# Designing a minibinder against a bacterial galactosyltransferase

A single tryptophan stood out in a largely helical site, among phenylalanines, tyrosines, aliphatic side chains and a few lysines. This surface belonged to the target, UDP-Gal:alpha-D-GlcNAc-diphosphoundecaprenol beta-1,4-galactosyltransferase from Gammaproteobacteria.

Target sequence: MKIIQFMKTRYVDVKKLAAENRFKSGAYIYVNPFNYMFLRKRPDITEVAFYRSDGIYLITILKAFLPKSLNFYRQSFDMTSLAPIIFEHCQRNNLSIFIAGGKEGDASKFISRVNSNFPDIKWKGDIDGYASESVIIEQVLAADADVVILGLGNIKQERVAAKLATLKEGLYFTCGAFISQTANSKTVDYYPNWVNKYNLRWLYRFFTESHVIKRVINFYPKFLFVFLKDLFFASK

Starting minibinder, 82 residues: MSKEEIFKELDKIEKYLDKAEDYLKKSDDDVSMALDYIFIDKILIKLIREGKVDLNNAFEVLSQYFGNFVALYEMYLKKKSQ

All structures and binding effects described here were computed, not measured. Each variant carried one substitution and was compared with the reference, meaning the best design up to that point.

## 1. N68D

Following N68D, the target was predicted to be bound less well than by the starting design. The substitution replaced a neutral amide with a negative charge in the binder's third helix. Neither design could be placed reliably on the target, so contacts offered no explanation.

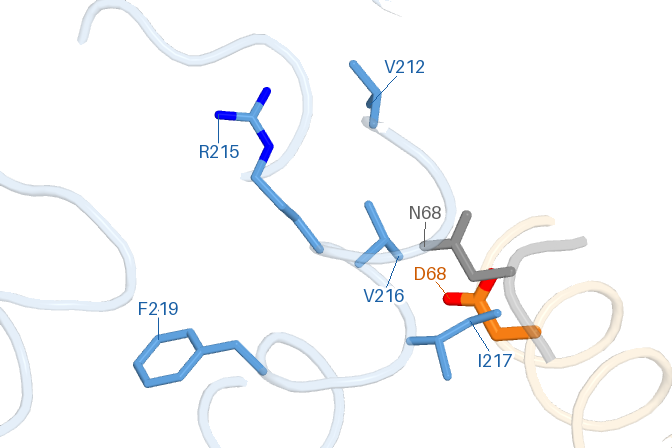
N68D near target Arg215, Val216 and Ile217, with the old side chain in gray, the new one in orange and target residues in blue. Throughout, dashed lines are the polar contacts of just the one model drawn; only those that persist from model to model count as bonds in the text.

## 2. Y65L

Y65L rendered the binder less potent in the prediction. Leucine kept this third-helix position hydrophobic but gave up the aromatic ring and hydroxyl. With the binding geometry still uncertain, the loss could not be traced to any interaction.

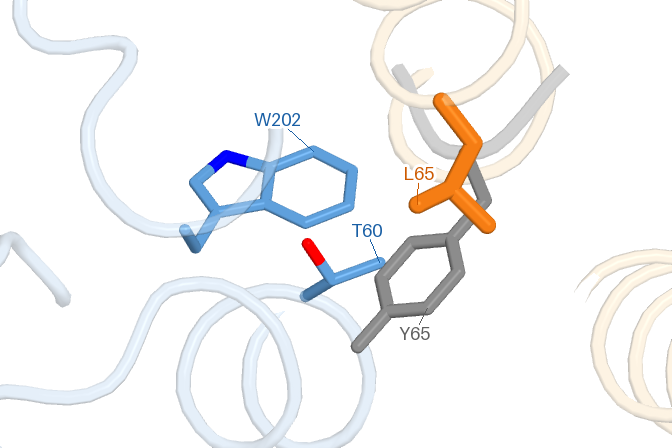
Y65L near target Thr60 and Trp202, with the old binder laid onto the new pose.

## 3. Y65I

When Y65I was introduced, computed binding was looser. Isoleucine branches close to the backbone, which restricts how it fits in a helix, but no dependable complex emerged to show whether that mattered. The starting design remained the reference.

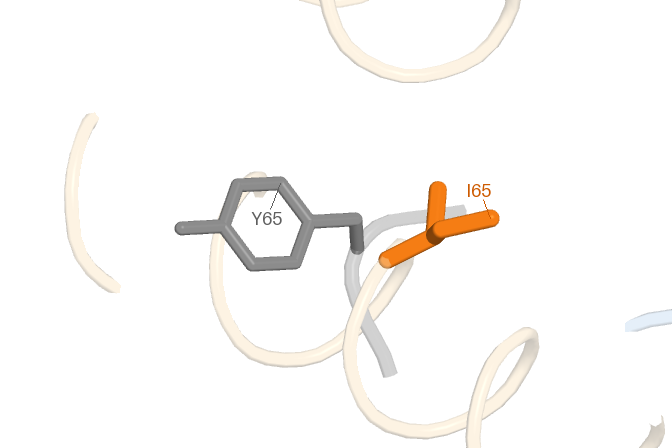
Y65I, with the old binder laid onto the new pose and no target residue close enough to draw.

## 4. A34M

A34M improved predicted binding and was carried forward. The binder now took up a well-defined position on the target, although Met34, in its second helix, made no lasting contact there. The benefit may have been indirect, perhaps through better packing within the binder.

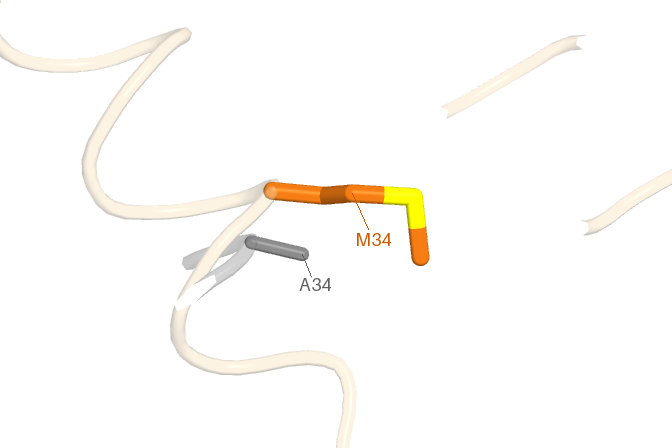
A34M, with no target residue close enough to draw.

## 5. Y65F

Within the binder, Y65F decreased the expected affinity. In the new reference, binder Tyr65 rested against target Leu224 and hydrogen-bonded to the backbone of target Tyr220. Phenylalanine lacks only the hydroxyl, yet the variant had no reliable placement, suggesting that a polar group on this ring helped orient the binder.

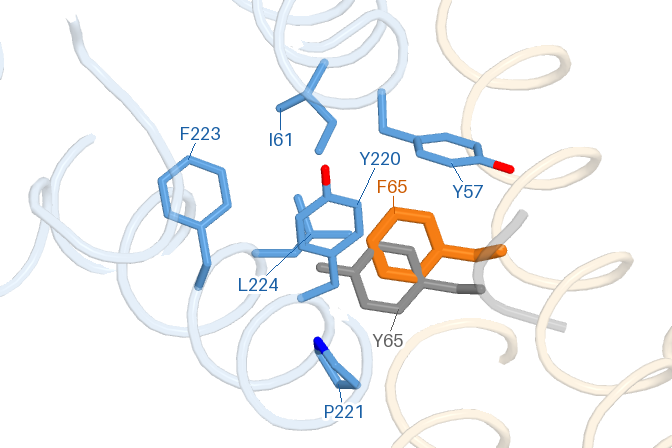
Y65F among target Tyr57, Tyr220, Pro221 and Leu224.

## 6. L44M

As for L44M, the variant was modelled to bind more loosely. Leu44, in the binder's second helix, had nestled against target Phe65 and Leu224; with methionine, the complex became uncertain. A compact, branched side chain probably fitted this hydrophobic patch better than a longer, flexible one.

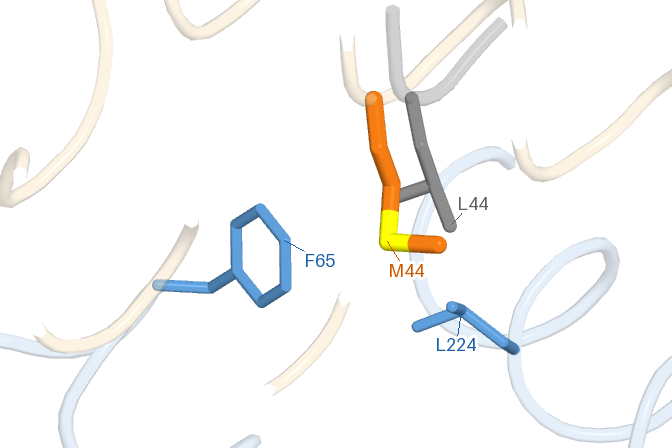
L44M beside target Phe65 and Leu224.

## 7. L47I

Following L47I, the target was predicted to be bound about as well as by the reference. Leu47, in the binder's second helix, had packed against target Leu228 and Phe232, whereas isoleucine only grazed these and Phe65.

Elsewhere, binder Asn57 gained a hydrogen bond to the backbone of target Lys63. Binder Met33 lost contact with target Pro221, and binder Asp54 lost its packing and backbone hydrogen bond with target Ala64. These changes may have roughly cancelled, and Leu47 was retained.

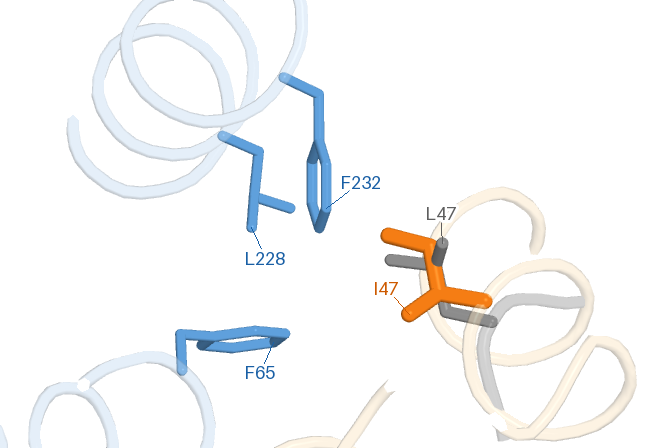
L47I beside target Phe65, Leu228 and Phe232.

## 8. V53M

V53M made the binder far less potent in the calculations. Val53, in a binder loop, had leaned on target Phe65, and the methionine variant found no convincing binding position. The space beside that ring may have suited only a short hydrophobic side chain.

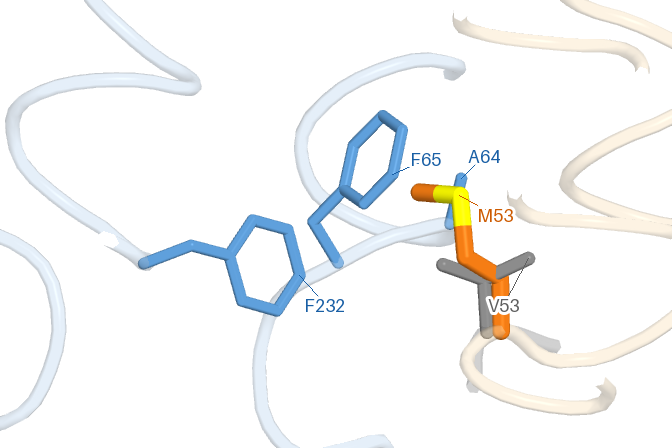
V53M near target Ala64, Phe65 and Phe232, with the variant laid onto the earlier design's pose.

## 9. V61M

Introducing V61M gave much looser predicted binding. Val61, in the binder's third helix, had sat against target Thr60 and Ile61, but the variant's contacts could not be established. Closely packed helices leave little spare room, so methionine may have pushed them apart.

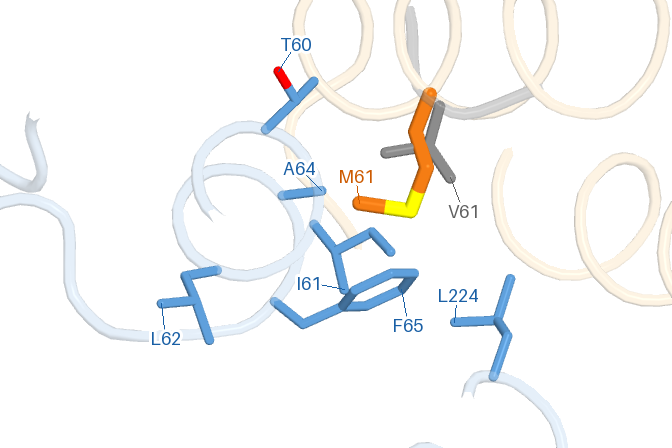
V61M near target Thr60, Ile61 and Phe65, with the variant laid onto the earlier design's pose.

## 10. L72V

L72V had essentially no effect on computed binding. Leu72, in the binder's third helix, had no consistent partner on the target. Valine touched target Ile217, while binder Asn68 lost its contact with target Val216. One contact seemingly offset the other, and the substitution was not kept.

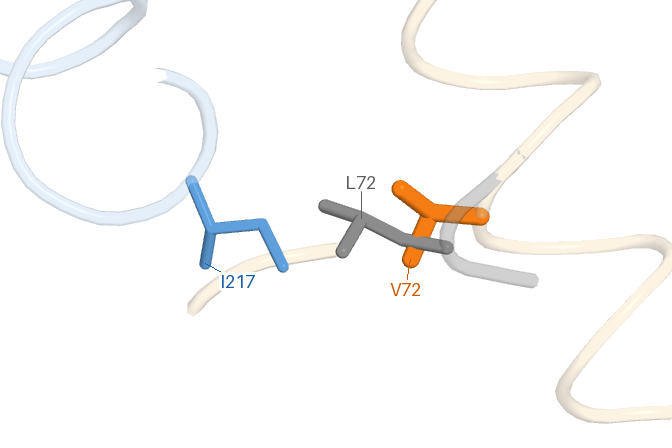
L72V beside target Ile217.

## 11. L44A

The L44A substitution greatly decreased the binder's predicted affinity. It removed most of the side chain that had met target Phe65 and Leu224, and the complex was no longer well defined. Together with L44M, this suggested that the position needed both the bulk and the shape of leucine.

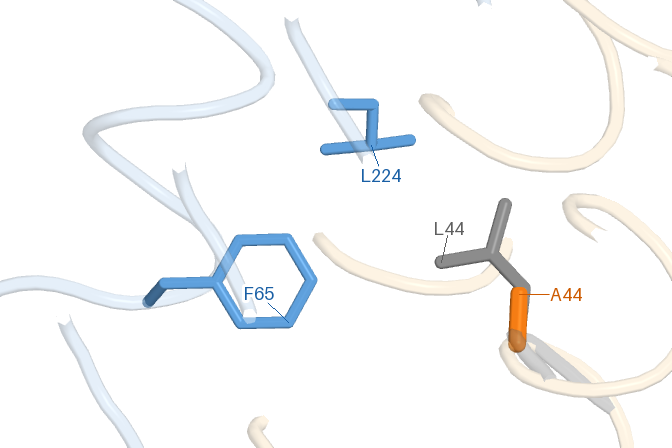
L44A near target Phe65 and Leu224, with the variant laid onto the earlier design's pose.

## 12. Y65W

With Y65W, the binder was expected to hold the target far more loosely. Tyrosine had reached target Leu224 and the backbone of Tyr220, whereas tryptophan left the binder without a trustworthy placement. Its indole can donate a hydrogen bond, but was probably too large or wrongly angled for this space.

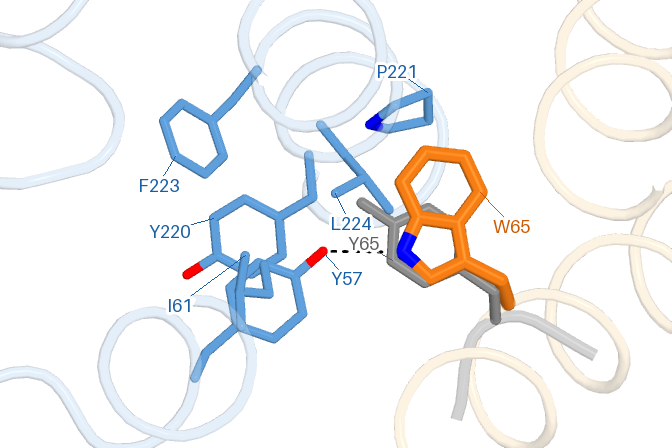
Y65W among target Tyr57, Tyr220, Pro221 and Leu224.

## 13. N68M

Following N68M, the target was predicted to be bound far better, and this variant became the reference. Binder Asn68 had touched target Val216; methionine instead lay against target Trp202, the site's tryptophan. A flexible, sulfur-containing side chain is well suited to a broad aromatic surface.

The binder also shifted. Its Tyr37 exchanged a hydrogen bond to the backbone of target Val216 for one to that of Ile217, and its Tyr65 gained a hydrogen bond to target Tyr57. Packing was lost between binder Met33 and target Pro221, and between binder Gln64 and target Tyr57. The gain plausibly reflected both the tryptophan contact and this reseating.

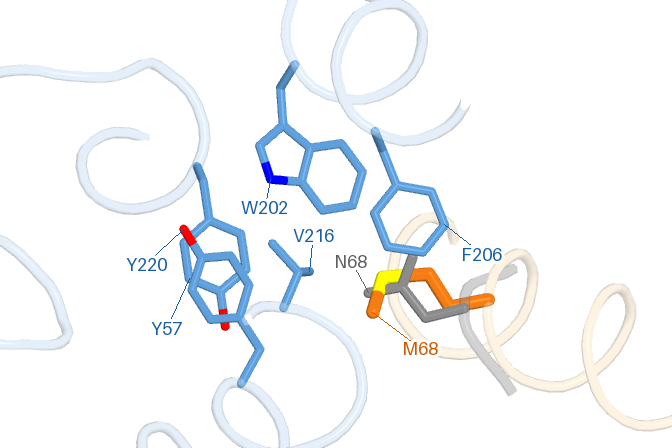
N68M among target Trp202, Phe206, Val216 and Tyr220.

## 14. Y65H

Y65H rendered the binder more potent in the prediction and was carried forward. Binder Tyr65 had packed against target Tyr57, Tyr220, Pro221 and Leu224, with hydrogen bonds to Tyr57 and the Tyr220 backbone. Histidine kept only the bond to Tyr57 and the packing with Tyr57 and Leu224.

Contacts alone therefore did not explain the improvement. A smaller ring that could still hydrogen-bond may have fitted the shifted interface more comfortably. The earlier substitutions here were all nonpolar or larger, although they were tested before Met68 was present.

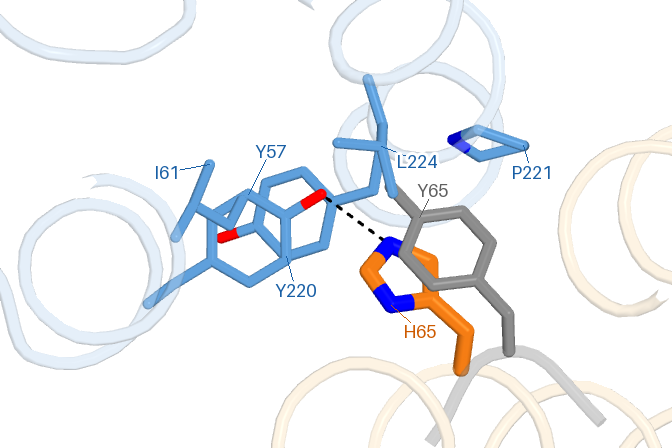
Y65H among target Tyr57, Tyr220, Pro221 and Leu224.

## 15. D28P

When D28P was introduced, modelled binding loosened. Neither residue at this binder loop position made a persistent contact with the target, so the cause was unclear. Proline restricts the backbone and may have disturbed the turn leading into the second helix.

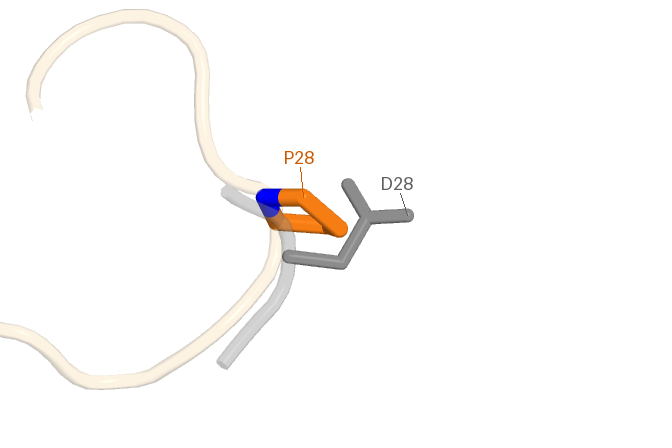
D28P, with no target residue close enough to draw.

## 16. F39Y

F39Y left predicted binding about the same. Both rings, projecting from the binder's second helix, lay against target Phe225. The added hydroxyl apparently contributed little, and Phe39 stayed.

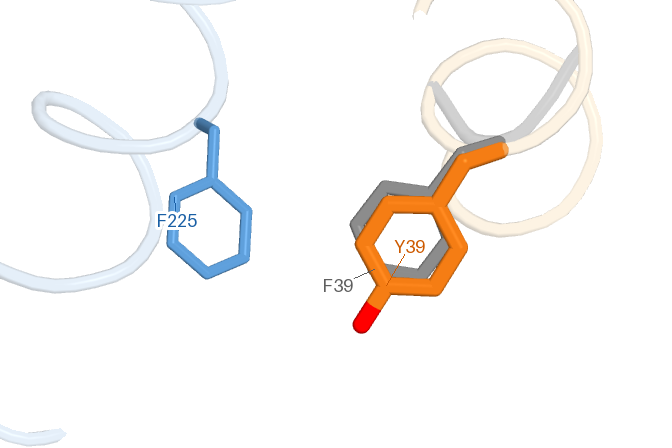
F39Y beside target Phe225.

## 17. E60I

Within the binder, E60I did not appreciably alter the expected affinity. Glutamate and isoleucine both met target Thr60 from the third helix, suggesting that this contact did not depend on charge. The reference was unchanged.

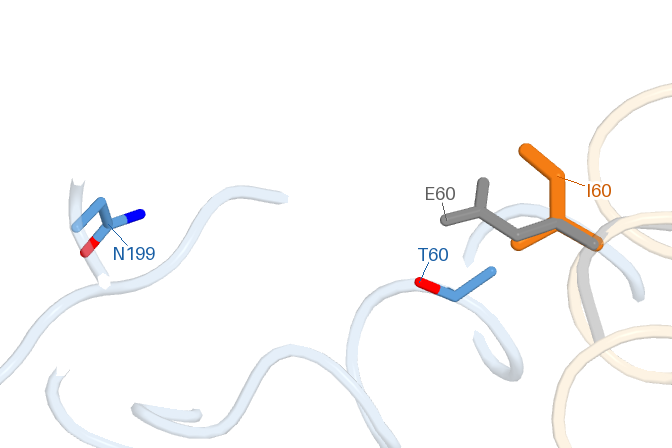
E60I near target Thr60 and Asn199.

## The final design and what the target wanted

The best design combined A34M, N68M and Y65H. It was predicted to bind far better than the start, with a confidently modelled interface.

Final sequence: MSKEEIFKELDKIEKYLDKAEDYLKKSDDDVSMMLDYIFIDKILIKLIREGKVDLNNAFEVLSQHFGMFVALYEMYLKKKSQ

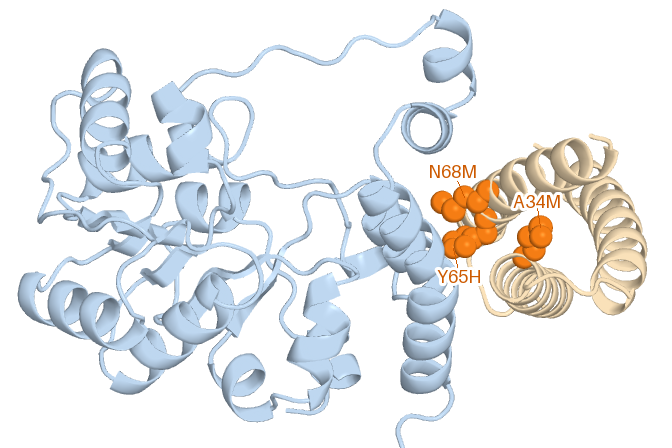
The whole final complex, with the target in pale blue, the binder in pale orange and the side chains from A34M, Y65H and N68M as orange spheres.

The predictions favored a closely fitted hydrophobic face. Binder Phe39, Ile40 and Ile43 covered target Phe225, while binder Leu44, Leu47 and Val53 gathered around target Phe65, and binder Val61 met target Thr60 and Ile61. Leucine was preferred at binder position 44, and short valines at 53 and 61. Further along the third helix, the predictions favored methionine at 68, against target Trp202 and Tyr220, and a compact hydrogen-bonding ring at 65, facing target Tyr57. Methionine at binder position 34 helped without any lasting target contact.

Polar contacts completed the modelled interface, though the following were never tested by substitution. Binder Asp36 and Asp54 formed salt bridges with target Lys222 and Lys68, respectively, and binder Tyr37 and Asp54 hydrogen-bonded to the target backbone at Ile217 and Ala64.

Binder positions 39, 47, 60 and 72 each tolerated the one alternative tried. The predictions argued against methionine at 44, 53 or 61, alanine at 44, nonpolar or oversized side chains at 65, aspartate at 68, and proline at 28.